A tryptophan on a β-strand, beside helices dotted with glutamates and hydrophobic side chains, marks this site on a RelE/ParE family toxin from a type II toxin-antitoxin system of the Chryseobacterium group.

Target: MFKIRWMPEAEQEYYSTLEYWIEHNKSTEYSLKIMQEVERFEEILISNPHLGKTTNTELSVLKITMLNQFYIYYKVTQRTINIIAFKSTHEDHHKHGLGI

Starting nanobody: QVQLVESGGGLVQAGGSLRLSCAASGFTELIREMAWFRRAPGKEREFVAAIDWKSDSTYYADSVKGRFTISRDHAKNTVSLQMNSLRPEDTAVYYCAARFLPPHFEFTTGDFGYWGQGTRVTVSA

All structures and binding changes here are computed, not measured. Numbering runs sequentially along each chain, not by an antibody scheme. Each step mutates the incumbent, the best binder so far, and is judged against it.

What does R99L, in CDR3, do to complex formation?

Prediction: Complex formation is disfavoured. Leucine removes a positive charge, but neither version docks reliably, so contacts cannot explain the loss. The starting design stays.

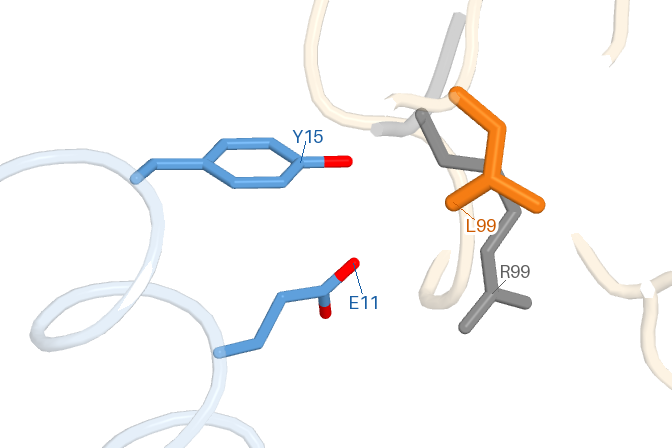
R99L near target Glu11 and Tyr15, with the old side chain gray, the new one orange and target residues blue. Throughout, dashed lines are the polar contacts of just the one model drawn; the description keeps to bonds found in a majority of the models.

With P102A, H104S and G113A, does the binder become less sticky?

Prediction: No, it is about equally sticky. These CDR3 mutations leave the binding mode unresolved, and none is kept.

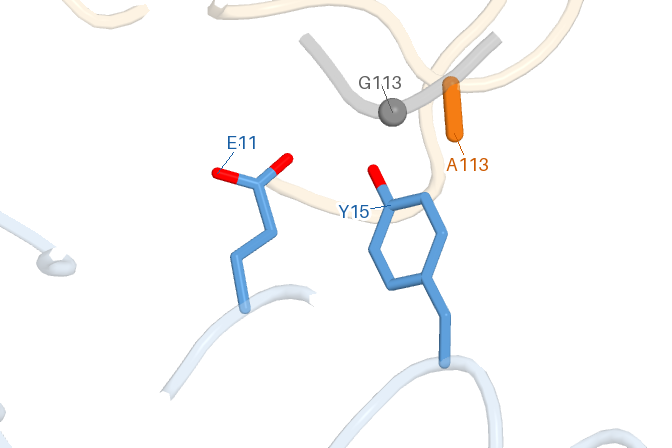
G113A near target Glu11 and Tyr15.

Could P102A alone cost the binder some grip?

Prediction: No, the grip tightens, making this the incumbent. Binder Ala102 makes no consistent contact, so the benefit may come from releasing proline's constraint on the loop. The other mutations in the previous step apparently cancel that gain.

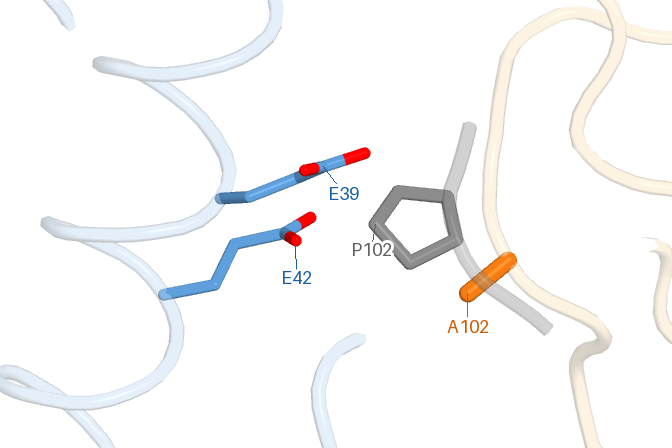
P102A near target Glu39 and Glu42.

How do F27W and K54N affect complex formation?

Prediction: It is favoured, and both carry forward. In CDR1, Phe27 rests on target Ile22, while the larger Trp27 also reaches target Glu19. In CDR2, Asn54 gives up lysine's salt bridge to target Glu39. Broader packing may outweigh that loss, though this step cannot separate the two.

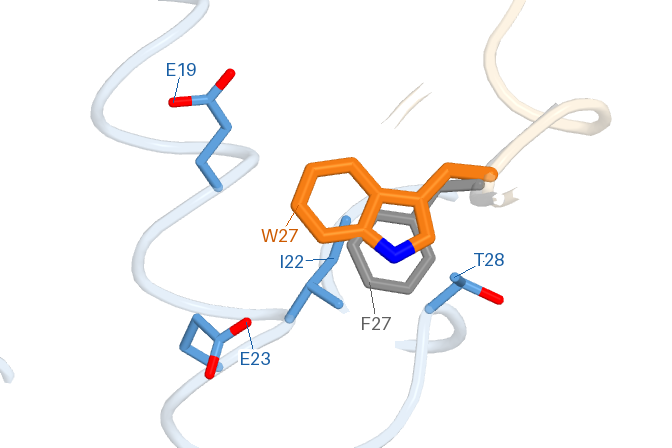
F27W with target Glu19, Ile22, Glu23 and Thr28.

Do W27F and F105G make the binder less sticky?

Prediction: Yes, less sticky, so the incumbent stays. Binder Phe27 keeps tryptophan's partners here, but Gly105 loses the packing against Lys3 and Arg5 on the target's strand. Binder Leu30 also leaves target Thr28, and binder Arg99 loses its salt bridge to target Glu11, suggesting a wider shift.

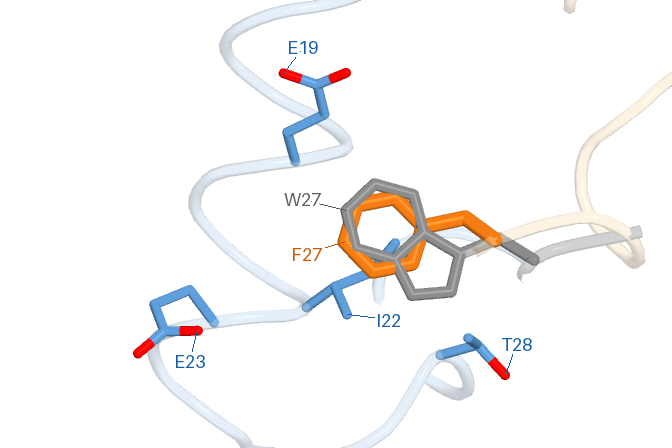
W27F with target Glu19, Ile22, Glu23 and Thr28.

Could W27F, F100W and D111S loosen the grip?

Prediction: Yes, it loosens, and the set is dropped. Binder Phe27 trades target Glu19 for Thr28, while binder Trp100 picks up that glutamate. D111S removes a negative charge near target Glu11, but the salt bridge from binder Arg99 disappears too. No single mutation can be blamed.

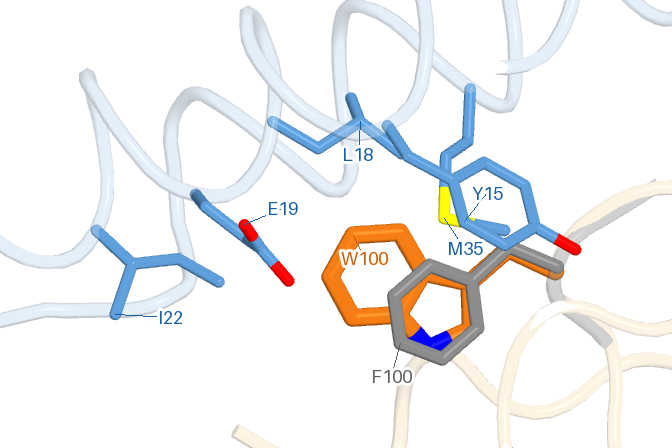
F100W with target Tyr15, Leu18, Glu19, Ile22 and Met35.

What does F100W alone do to complex formation?

Prediction: It is strongly disfavoured, so Phe100 stays in the binder. Tryptophan retains the backbone hydrogen bond to target Tyr15 and the packing on target Tyr15 and Leu18, even adding Glu19 and Met35. Yet binder Leu30 loses target Thr28. The bulkier ring may displace CDR1: more contacts need not mean a better fit.

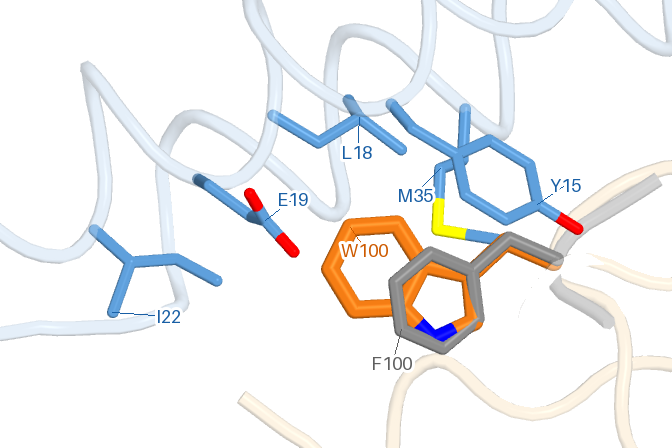
F100W among target Tyr15, Leu18, Glu19, Ile22 and Met35.

With W27G, L30P and L101F, is the binder less sticky?

Prediction: Yes, far less sticky, with no dependable docking. In the incumbent, which stays, Leu30 lies against target Thr28, Leu32 and Met35, and binder Leu101 against target Trp6, Glu11 and Tyr14. Reshaping both while removing the ring at binder position 27 probably disrupts too much packing.

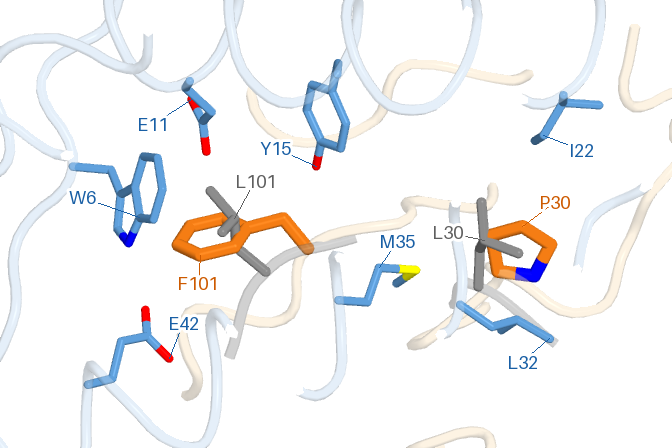
L101F and L30P with target residues including Trp6, Glu11, Leu32 and Met35.

Could D56G, P103Y and D111S cost the binder some grip?

Prediction: No, the grip tightens greatly, and all three join the incumbent. Where binder Pro103 has no lasting contact, Tyr103 spans target Ile4, Glu39, Glu42, Glu43 and Ile46, hydrogen bonding to Glu43. Binder Ser111 removes likely repulsion from target Glu11, although the Arg99 salt bridge is lost, and binder position 56 remains without a steady partner. The new ring is a plausible contributor, but it is not tested alone.

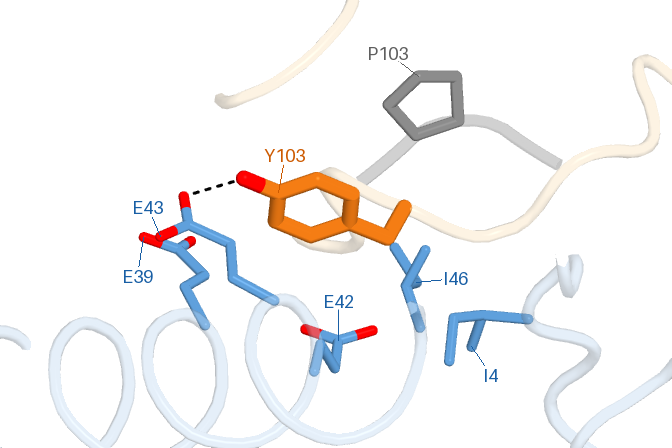
P103Y with target Ile4, Glu39, Glu42, Glu43 and Ile46.

How does complex formation respond to R32D, F100Y and Y103H?

Prediction: It is strongly disfavoured, docking becomes uncertain, and the incumbent holds. Binder Arg32 forms a salt bridge with target Glu39, which aspartate would be expected to repel. The two ring substitutions may also disturb packing.

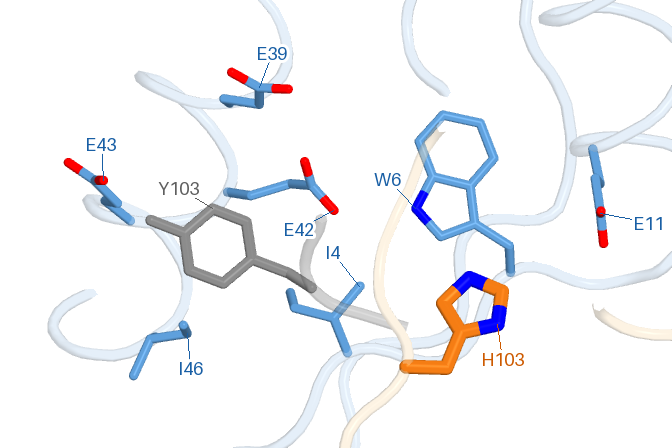
Y103H, laid onto the incumbent's pose, with target residues including Ile4, Glu39, Glu42, Glu43 and Ile46.

Do W27K, F100T and F105V leave the binder less sticky?

Prediction: Yes, much less sticky, and none is kept. Binder Lys27 loses target Glu19, and binder Thr100 loses both packing and hydrogen bonding with target Tyr15. Binder Val105 preserves the backbone hydrogen bond to target Ile4, so the damage more likely lies along the helices.

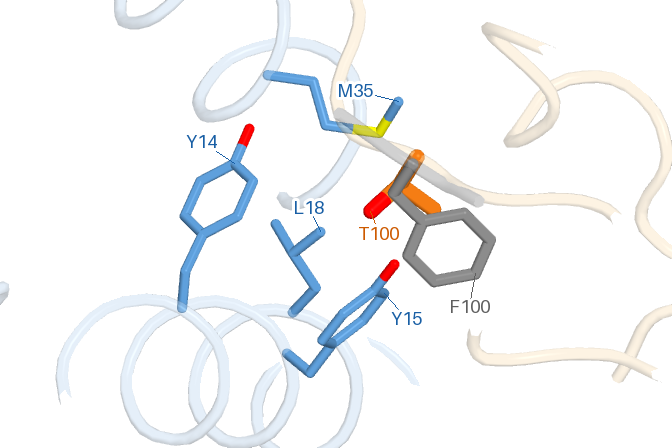
F100T with target Tyr14, Tyr15, Leu18 and Met35.

Might Y103F and G110E weaken the grip?

Prediction: No, it stays about as before, and the incumbent remains. Binder Phe103 keeps tyrosine's packing without the hydrogen bond to target Glu43, suggesting that the ring matters more than the hydroxyl. Binder position 110 only grazes target Glu11 either way.

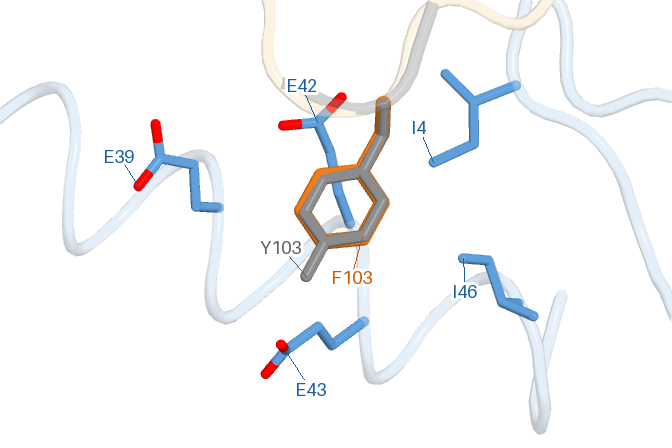
Y103F with target Ile4, Glu39, Glu42, Glu43 and Ile46.

What happens to complex formation with L30W and S111I?

Prediction: It is strongly disfavoured, with no clear binding mode, so both are discarded. Tryptophan may be too large for binder Leu30's place against target Thr28, Leu32 and Met35. Binder Ser111 merely brushes target Glu11, but its replacement could share the blame.

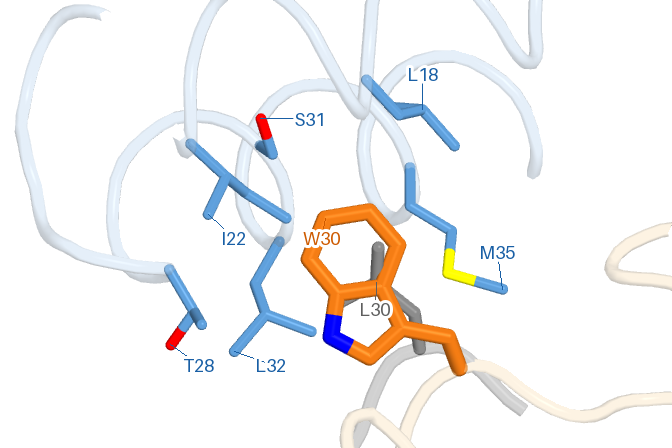
L30W with target residues including Thr28, Ser31, Leu32 and Met35.

With W27S, Y103H and H104D, does stickiness fall?

Prediction: Yes, sharply, and the incumbent stays. Binder Ser27 scarcely reaches target Ile22, and binder His103 loses target Ile46. Binder Asp104 keeps a hydrogen bond to the backbone of target Trp6 but loses histidine's packing on target Arg5 and Trp6. The remaining polar contacts seem unable to compensate.

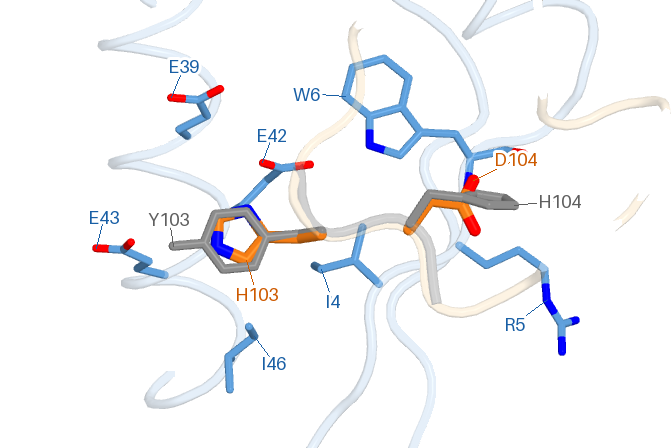
Y103H and H104D with target residues including Ile4, Arg5, Trp6, Glu42 and Ile46.

Could W27F, W53L and E106D cost some grip?

Prediction: Yes, it loosens greatly, docking becomes unreliable, and none carries forward. Binder Glu106 forms a salt bridge with target Arg5 that the shorter aspartate may struggle to make. W27F shrinks a contacting ring, while binder Trp53, without a regular target partner, might support loop shape. The cause remains unresolved.

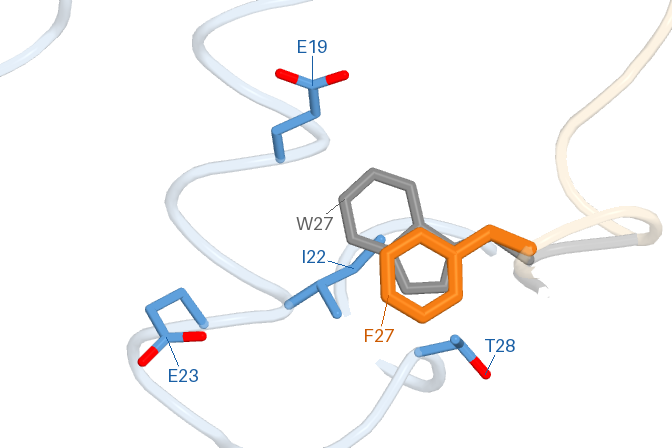
W27F beside target Glu19, Ile22, Glu23 and Thr28.

How do E29H, Y103K and F105G affect complex formation?

Prediction: It is disfavoured, so the incumbent holds. Binder His29 loses glutamate's hydrogen bond to target Thr28, and binder Gly105 lets go of the target's strand. Binder Lys103 leaves tyrosine's patch for a salt bridge with target Glu11, which apparently cannot repay the combined losses.

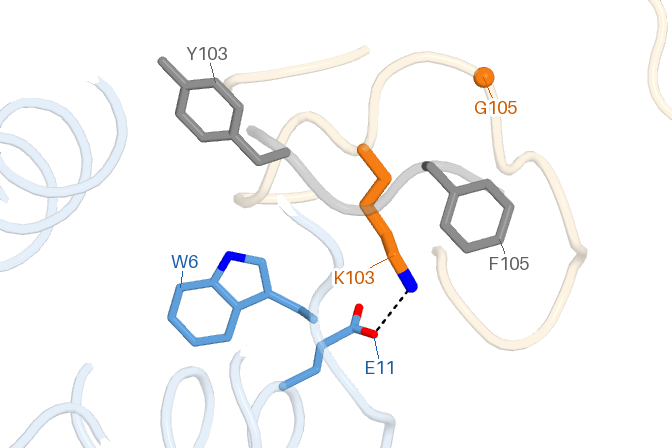
Y103K and F105G near target Trp6 and Glu11, with the old binder laid onto the new pose.

With W27F alone, does the binder become less sticky?

Prediction: Yes, far less sticky, so tryptophan stays. Binder Phe27 keeps target Ile22 but loses Glu19 and Thr28. Binder Glu29, Ala102 and Tyr103 also lose packing on target Thr28, Glu39 and Ile4, respectively. This isolates the value of Trp27, whose broad ring may steady the whole binder's orientation.

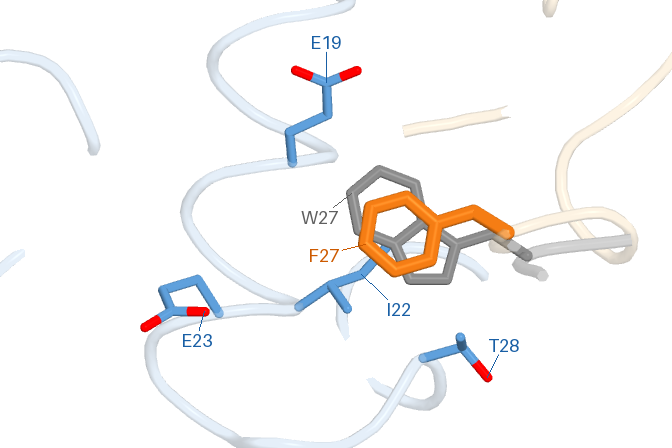
W27F against target Glu19, Ile22, Glu23 and Thr28.

The best design overall carries F27W, K54N, D56G, P102A, P103Y and D111S. It has a confidently modelled interface and is predicted to bind far better than the start.

Final design: QVQLVESGGGLVQAGGSLRLSCAASGWTELIREMAWFRRAPGKEREFVAAIDWNSGSTYYADSVKGRFTISRDHAKNTVSLQMNSLRPEDTAVYYCAARFLAYHFEFTTGSFGYWGQGTRVTVSA

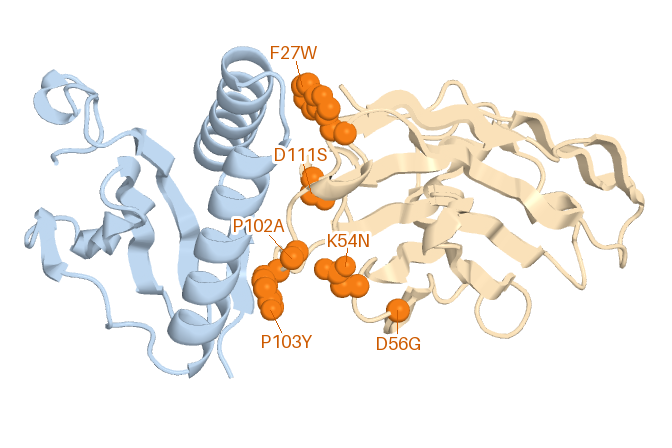
The final complex, with the target pale blue, the binder pale orange and side chains that differ from the start as orange spheres.

The predictions favour a binder that spreads well-sized rings across this target's helices: Trp27 on target Glu19, Ile22 and Thr28; Phe100 on target Tyr15, Leu18 and Met35; and tyrosine or phenylalanine at 103 between target Ile4 and Ile46. They also prefer alanine to proline at binder position 102.

Evidence from combined mutations, which is less certain, supports keeping binder Leu30 and Leu101 for hydrophobic packing, Glu29 for its hydrogen bond, and His104 and Phe105 along the target's strand. It likewise supports pairing binder Arg32 with target Glu39 and binder Glu106 with target Arg5, and placing a small neutral residue at 111 near target Glu11.

The predictions argue against shrinking binder position 27 or enlarging 100 to tryptophan and, more tentatively, against bulk or proline at 30, histidine or lysine at 103, and glycine at 105.